How does a nanobody grip a surface that mixes greasy side chains, charged groups and exposed backbone? The site considered here, on a bacterial 4-vinyl reductase 4VR domain-containing protein, has all three. Its hydrocarbon needs covering, yet polar groups covered along the way need new partners to replace water.

The target sequence: MVDVDILLIAFVDTIEGVKNLIGERGAGAVLRDAGRHSGPKLLESLIGKLPEEVDKDTALRRTVAILKELGFADEINYEDNRIVIKNDVFTEAVREDVNVQTPVVYFLAGLVEGFVQFMSNDKVVLKPVKAQKGYVELEVNP

The starting nanobody: QVQLQESGGGLVQPGGSLRLSCAASGTTFGLLGLGWYRQAPGKERELVASILKSGLAFYAESVEGRFTISRDNVKNTLYLQMNSLKPEDTAMYYCRDQETKSWGQGTQVTVSS

A model of the two together, with the target as the first chain:
Amino acid sequence: MVDVDILLIAFVDTIEGVKNLIGERGAGAVLRDAGRHSGPKLLESLIGKLPEEVDKDTALRRTVAILKELGFADEINYEDNRIVIKNDVFTEAVREDVNVQTPVVYFLAGLVEGFVQFMSNDKVVLKPVKAQKGYVELEVNP
Amino acid sequence: QVQLQESGGGLVQPGGSLRLSCAASGTTFGLLGLGWYRQAPGKERELVASILKSGLAFYAESVEGRFTISRDNVKNTLYLQMNSLKPEDTAMYYCRDQETKSWGQGTQVTVSS
């Protein structure tokens, strides 16, 4: 059975390959789309599809609770139109420094966007406004 | 193959209560969520309640406040406490392991005066 850390390293090193091929902004766009696509599938396999859609704010609060439950980060908080993520597994696995342009940060943003769309059938946009290893801050619908 | 076995269904008057149980044989539940679904005659099977390993739970609006989903990770058993039952709750109830996509055989709940 493959170690989770090895899979994380393979994932972030694959992103580096994409970045080298199409640039940092291009890789970020690809990862955001991947997160948006993966989120609904993952969420459906976790909790199923409830008959009723919830409002966007409820979907964001549930997203934060579910991501914390899954162990994506030590702390994930939604307040004041911002999601703050501390000690997330993805930015911790990146070999280089992390900033708001780092592509894996956009995978996190896309994943949140996908979860919200699945639960509320609404679109939100998450903009990275601060990022470093183990710390990501996303602004909701800037 | 994992087999899921529901129990606890029956005939009950409006306003009554029932507690459904679901046990897994052969192995434990998967690592992802568990769900209770129901299917009324002529209708599609619908999710009623879902619960994660930690106990974080989600409910359909039609049952929120009346039904409580719970799980015992030691006994490997899923429960649905159904209070304040209404005729529209009449259905075959199924448990599901969301990871393995396994279904139980169902237990009938009938609410009538």
């Amino acid at each position: 059975m493959v170690d989770v850390d090895i899979l994380l390293i393979a994932f972030v090193d694959t992103i580096e390959g994409v970045k080298n091929l199409i640039g940092e902004r291009g890789a970020g766009a690809v990862l955001r789309d991947a997160g948006r696509h993966s989120g609904p599938k993952l969420l459906e396999s976790l909790i199923g599809k409830l008959p009723e859609e919830v409002d966007k704010d409820t979907a964001l609060r549930r997203t934060v609770a579910i991501l914390k439950e899954l162990g994506f980060a030590d702390e994930i908080n939604y307040e004041d139109n911002r999601i703050v993520i501390k000690n997330d597994v993805f930015t911790e696995a990146v070999r280089e420094d992390v900033n708001v342009q780092t592509p894996v940060v956009y995978f996190l943003a896309g994943l949140v966007e996908g979860f919200v769309q699945f639960m509320s059938n609404d679109k939100v946009v998450l903009k990275p406004v601060k990022a470093q290893k183990g710390y990501v801050e996303l602004e909701v619908n800037p | 193959q994992v087999q899921l076995q529901e129990s606890g269904g029956g005939l009950v008057q409006p306003g009554g209560s029932l507690r459904l149980s679901c046990a897994a044989s052969g192995t434990t539940f998967g690592l992802l969520g568990l769900g209770w679904y129901r299917q009324a005659p002529g209708k599609e099977r619908e999710l009623v309640a879902s619960i994660l390993k930690s106990g974080l739970a989600f409910y359909a609006e039609s049952v929120e406040g009346r039904f409580t989903i719970s799980r015992d990770n030691v006994k490997n058993t899923l429960y649905l406490q159904m209070n304040s039952l209404k005729p529209e709750d009449t259905a075959m109830y199924y448990c599901r392991d969301q990871e393995t996509k396994s279904w139980g055989q169902g237990t009938q709940v009938t609410v009538s005066s």

Nothing here is measured in a lab; the structures and the effect of each change all come from computer prediction. Residues are numbered sequentially along each chain, without an antibody numbering scheme.

The target offers helical S45, L46 and I47, a loop from G48 to E52, and helical R62, A65, I66 and E69. At the start, the binder's CDR1 meets the first stretch, its framework lies along the loop, and CDR2 spans from I47 to E69. Every change is to the binder, and each mutant is built on and compared with the reference, the best design so far.

G33S/Y59F comes out behind in the prediction. Binder G33, in CDR1, makes a backbone-to-backbone hydrogen bond with target L46, while Y59, in CDR2, only grazes target L50. A serine side chain might crowd the backbone pairing, but the mutant has no reliable pose in which to check.

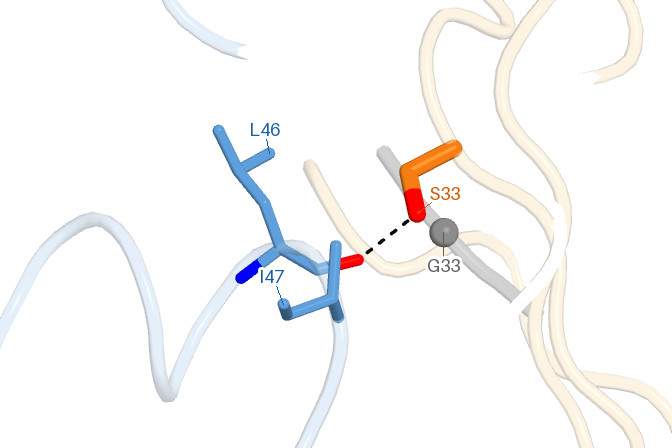
G33S near target L46 and I47, with the old side chain in gray, the new one in orange and target residues in blue. These views use one predicted model apiece and draw its polar contacts as dashes; the text follows the consensus of the predictions, so the two can differ.

K53N/F58D is expected to hurt badly. In CDR2, K53 has little contact with target E69, whereas F58 rests against target I47, R62 and I66. The new pose is uncertain, though replacing an aromatic ring with a small charged group beside two isoleucines is the likelier culprit.

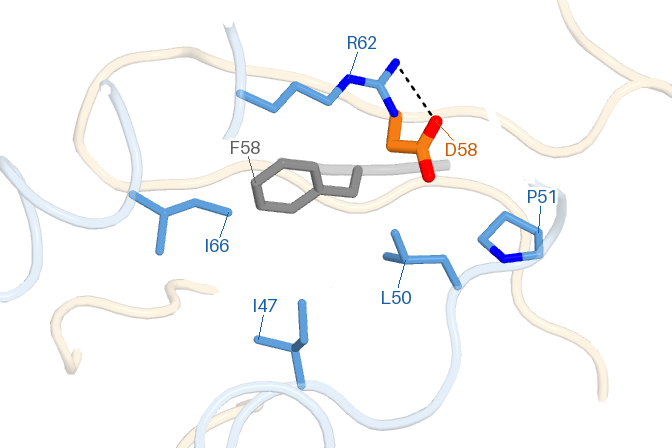
F58D with target I47, L50, P51, R62 and I66.

L56F falls behind the reference. This CDR2 leucine sits against target A65, and with phenylalanine the model cannot settle on a pose. A rigid ring may fit the helix surface less well than a branched chain.

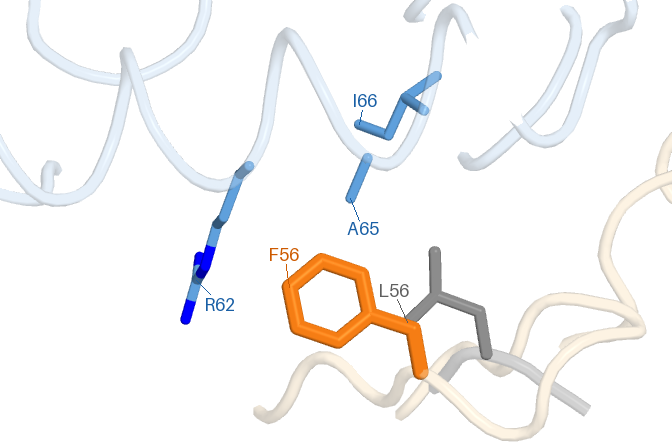
L56F beside target R62, A65 and I66.

L56P lands far behind, also without a dependable pose. Proline has less reach toward target A65, constrains the backbone and lacks an amide hydrogen. Being nonpolar is evidently not enough here.

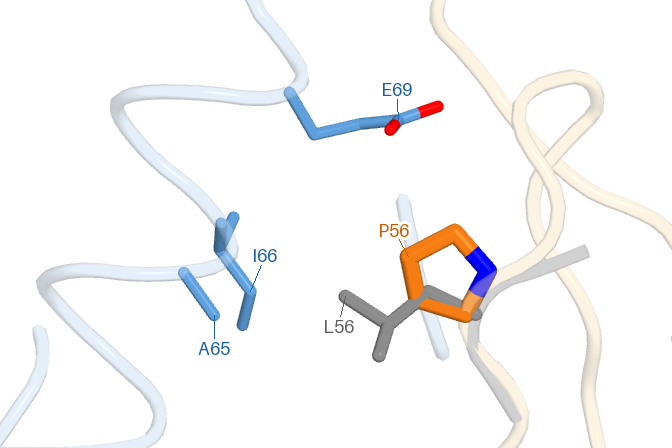
L56P laid onto the reference pose, with target A65, I66 and E69.

For L52F/Y59W, the prediction is a large setback. Binder L52, in CDR2, nestles among target L46, I47 and E69, while Y59 is peripheral. Enlarging the enclosed leucine could disturb that fit, but with paired changes and no trustworthy pose, this remains a guess.

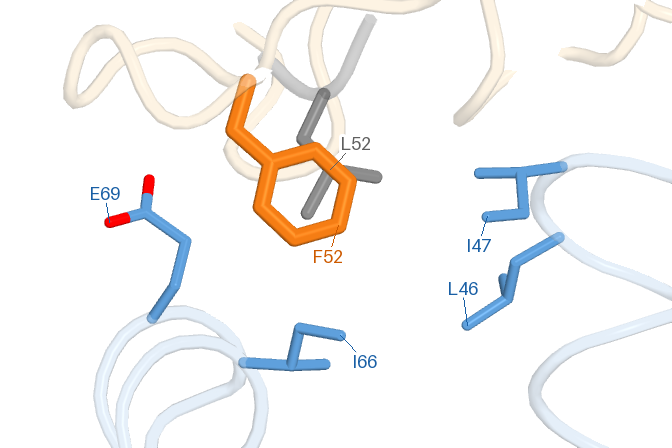
L52F among target L46, I47, I66 and E69.

G33V/F58Y also comes out far behind. It puts a branched side chain where the binder's backbone meets target L46, and a hydroxyl on the ring covering target I47, R62 and I66. Either could be unwelcome, and the model offers no firm pose to decide between them.

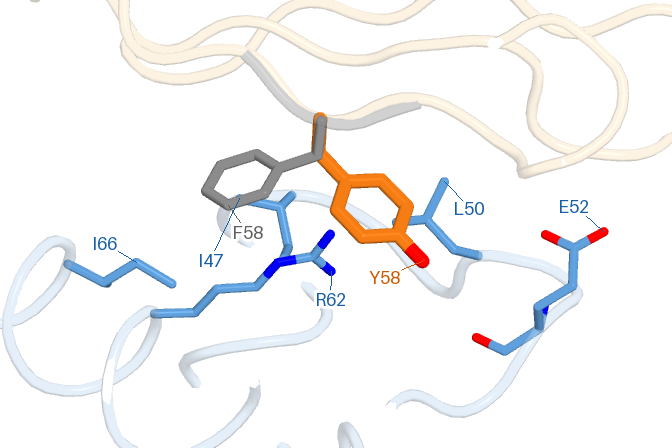
F58Y overlaid on the reference pose, with target I47, R62 and I66.

E99V/K101E comes out ahead and becomes the reference. In CDR3, E99 only brushes target S45, but V99 pairs with it backbone to backbone. Position 101 has no lasting target contact with either residue. Binder Q98 now lies against target L46 and hydrogen-bonds to the backbone of target I47, and binder S54 leans on target E69. Meanwhile, binder L32 and G33 lose their contacts with L46.

CDR3 thus takes over part of CDR1's job. Valine's liking for an extended backbone may encourage this, although neither change is tested alone.

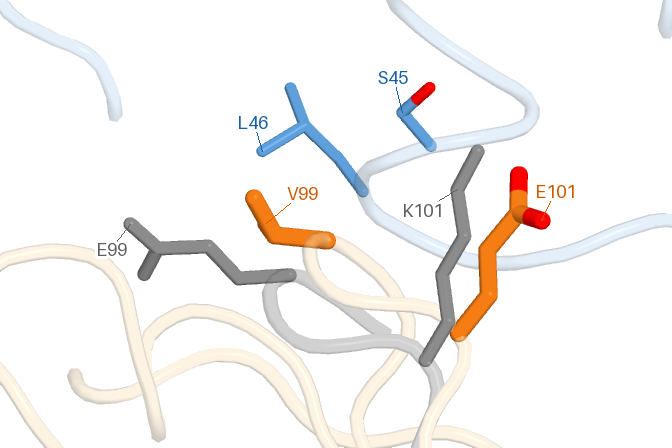
E99V/K101E with target S45 and L46.

S50W is expected to hurt a great deal. This small CDR2 serine sits against target I47 and hydrogen-bonds to its backbone. Tryptophan removes the hydroxyl and adds bulk where there is probably little room, and no convincing pose emerges.

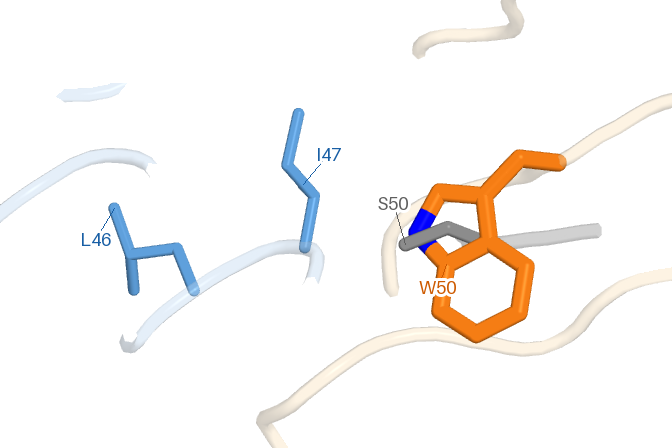
S50W next to target L46 and I47.

S54K is expected to help, and it is carried forward. In the reference, this CDR2 serine touches target E69 and hydrogen-bonds to it. Lysine stays in contact but bonds through its backbone, while binder G55 adds a backbone hydrogen bond to E69 and binder L52 regains contact with it. The loop seems to cradle the glutamate better. Opposite charges may contribute, but no salt bridge appears.

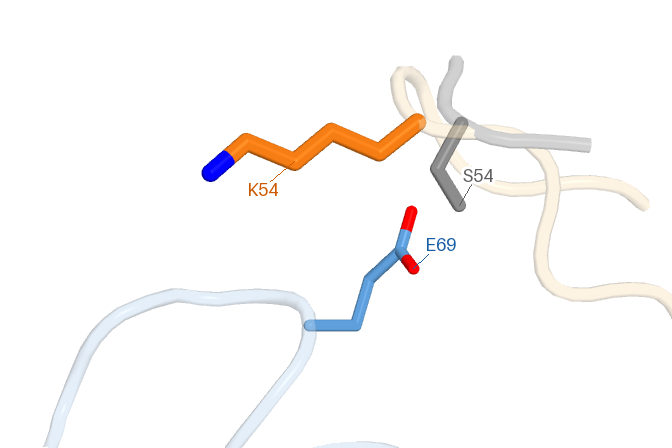
S54K beside target E69.

F29D/Q98N moves ahead in the prediction, and both changes join the reference. CDR1 position 29 has no steady contact with the target before or after. Binder Q98 touches target L46 and I47 and bonds to the backbone of I47; the shorter N98 touches L46 and bonds to that residue's backbone instead. Asparagine's reach may suit this spot, but a contribution from D29 cannot be excluded.

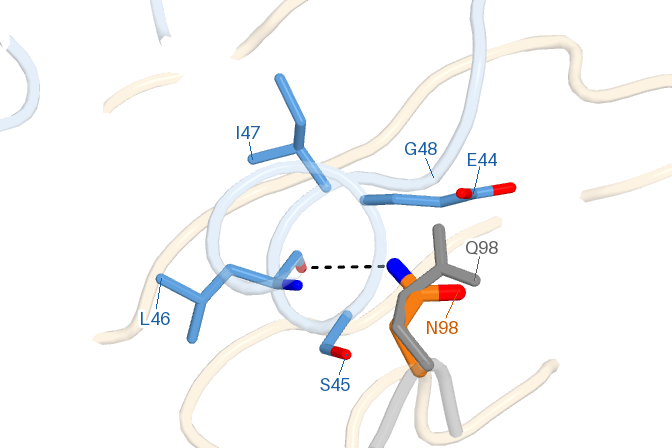
Q98N along target residues E44 to G48.

K54Y/F58Y drops far behind. Binder Y54 keeps the backbone bond to target E69 but no longer rests against it. Y58 retains target R62 and I66 but loses I47. Binder L32 returns to target L46, which apparently does not make up for the thinner CDR2 packing.

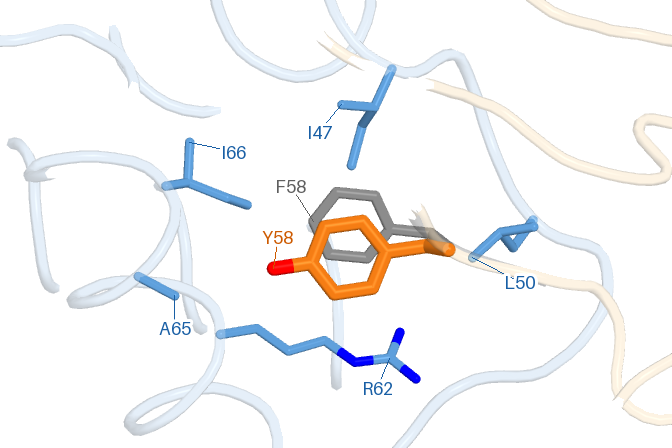
F58Y with target I47, L50, R62, A65 and I66.

With K54R/L56Y, the predicted loss is again large. Arginine reproduces lysine's contacts with target E69. Binder L56 by now touches target A65, I66 and E69, and tyrosine gives up I66. That fits a preference for leucine's shape, although arginine may share the blame.

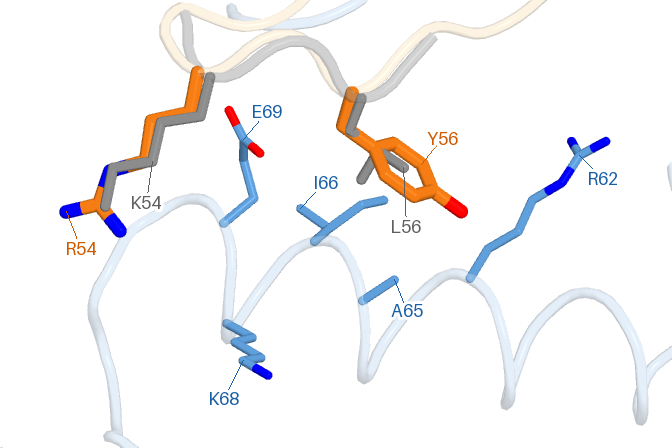
K54R/L56Y facing target R62, A65, I66, K68 and E69.

N98S comes out far behind. Serine still touches target L46 and bonds to the backbones of both S45 and L46, but binder V99 loses its backbone pairing with S45. A new hydrogen bond can be a poor trade if it displaces a neighbor's, as seems to happen here.

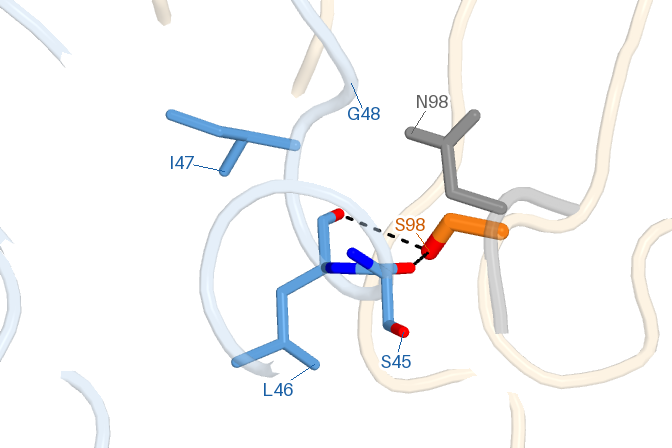
N98S along target S45, L46, I47 and G48.

L52Q/K54R is expected to hurt severely, and its pose is unresolved. Glutamine brings a polar amide to where binder L52 meets target L46, I47 and E69, plausibly a poor match for the first two. Arginine keeps position 54's positive charge near target E69, and its separate effect remains unknown.

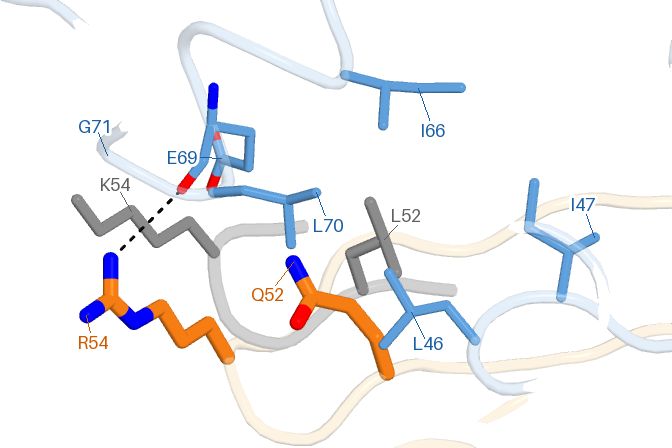
L52Q/K54R with target L46, I47, I66 and E69.

G55R leaves the design far behind, even though the binder's backbone bond to target E69 survives. The contacts do not explain this. Glycine may allow a CDR2 turn that residues with side chains find strained.

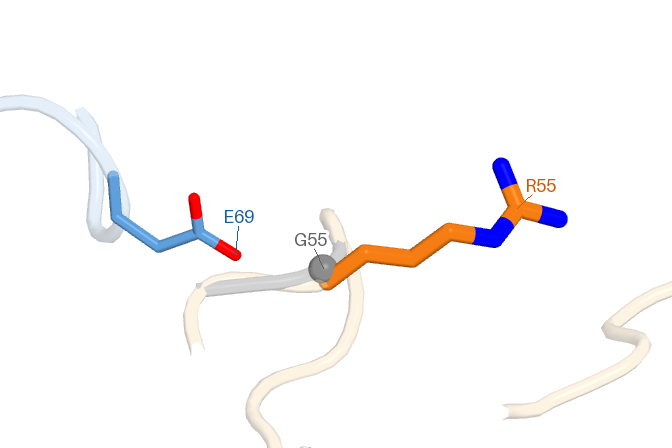
G55R near target E69.

N98V is another large predicted loss. Valine lies against target S45 and L46, and binder L32 also picks up L46, but the hydrogen bond from position 98 to the target's backbone is gone. Extra packing appears not to replace a well-placed polar group.

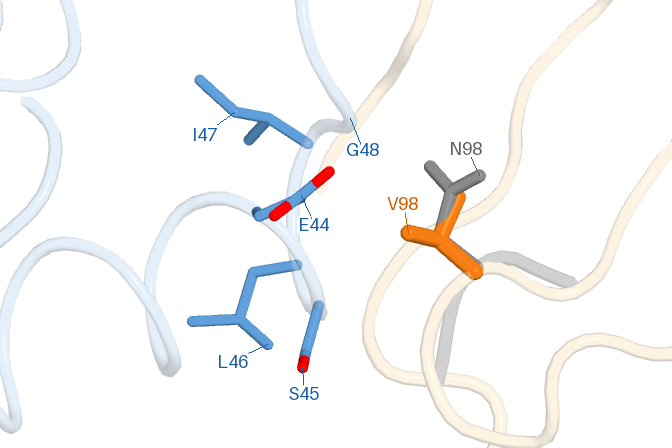
N98V beside target residues E44 to G48.

L32W/G55N comes out behind. In CDR1, tryptophan skims target L46 just as leucine does, and N55 keeps the backbone bond to target E69. Binder N98, however, stops packing against L46. That loss or the missing glycine could account for the result.

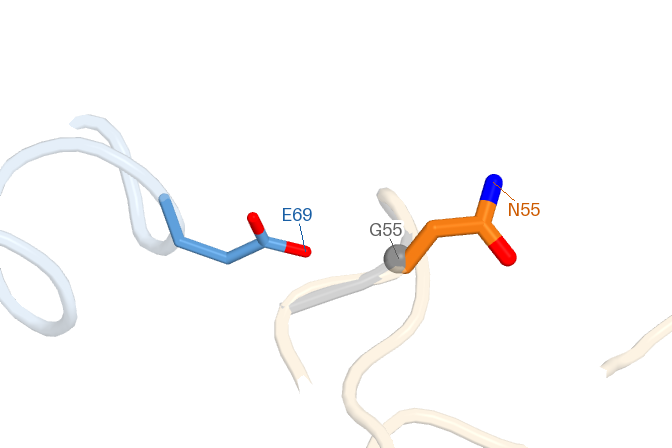
G55N next to target E69.

S50Y/L52Y trails the reference by a wide margin, with no reliable pose. Binder S50 and L52 both sit against target I47, so two large rings probably overfill the space while disrupting serine's bond to the target's backbone.

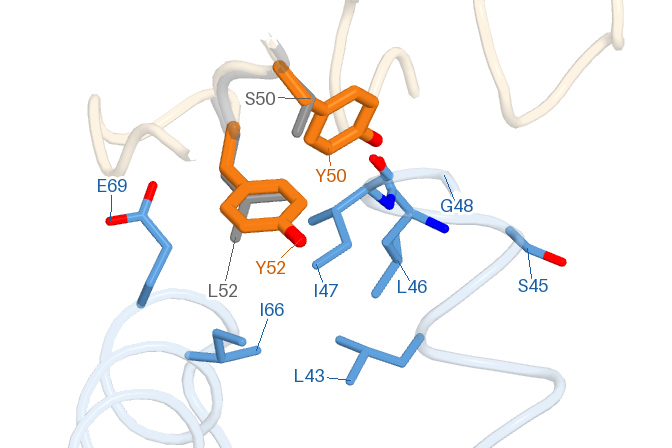
S50Y/L52Y placed onto the reference pose, with target L46, I47, I66 and E69.

The best design overall carries F29D/S54K/Q98N/E99V/K101E. It comes out far ahead of the start, with a confidently predicted interface.

Its sequence: QVQLQESGGGLVQPGGSLRLSCAASGTTDGLLGLGWYRQAPGKERELVASILKKGLAFYAESVEGRFTISRDNVKNTLYLQMNSLKPEDTAMYYCRDNVTESWGQGTQVTVSS

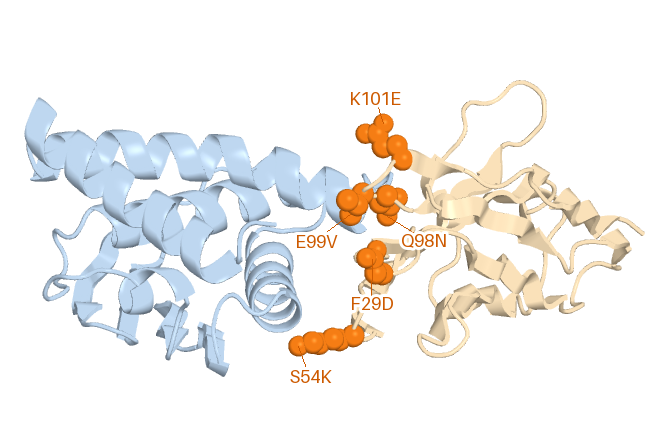
The final complex, with the target in pale blue, the binder in pale orange and side chains that differ from the start as orange spheres.

For this target, the predictions favor closely fitted nonpolar side chains in CDR2: L52 against target L46 and I47, L56 against A65 and I66, and F58 across I47, R62 and I66. Along the target's exposed backbone, they favor a small hydroxyl at binder 50, asparagine at 98, and a backbone at 99 that pairs with target S45, as valine's does. Around target E69, they favor K54 and G55, both bonding through their backbones.

The binder's framework L47, A60 and E61 cover the target's G48 to E52 loop. They are never varied, so the cost of placing E61 near the like-charged target E52 is unknown. D29 and E101 have no demonstrated role of their own.

The predictions argue against bulk at binder 50, rings or proline at 56, replacing G55, and serine or valine at 98. Less directly, since the changes come in pairs, they discourage larger or more polar residues at 52 and 58.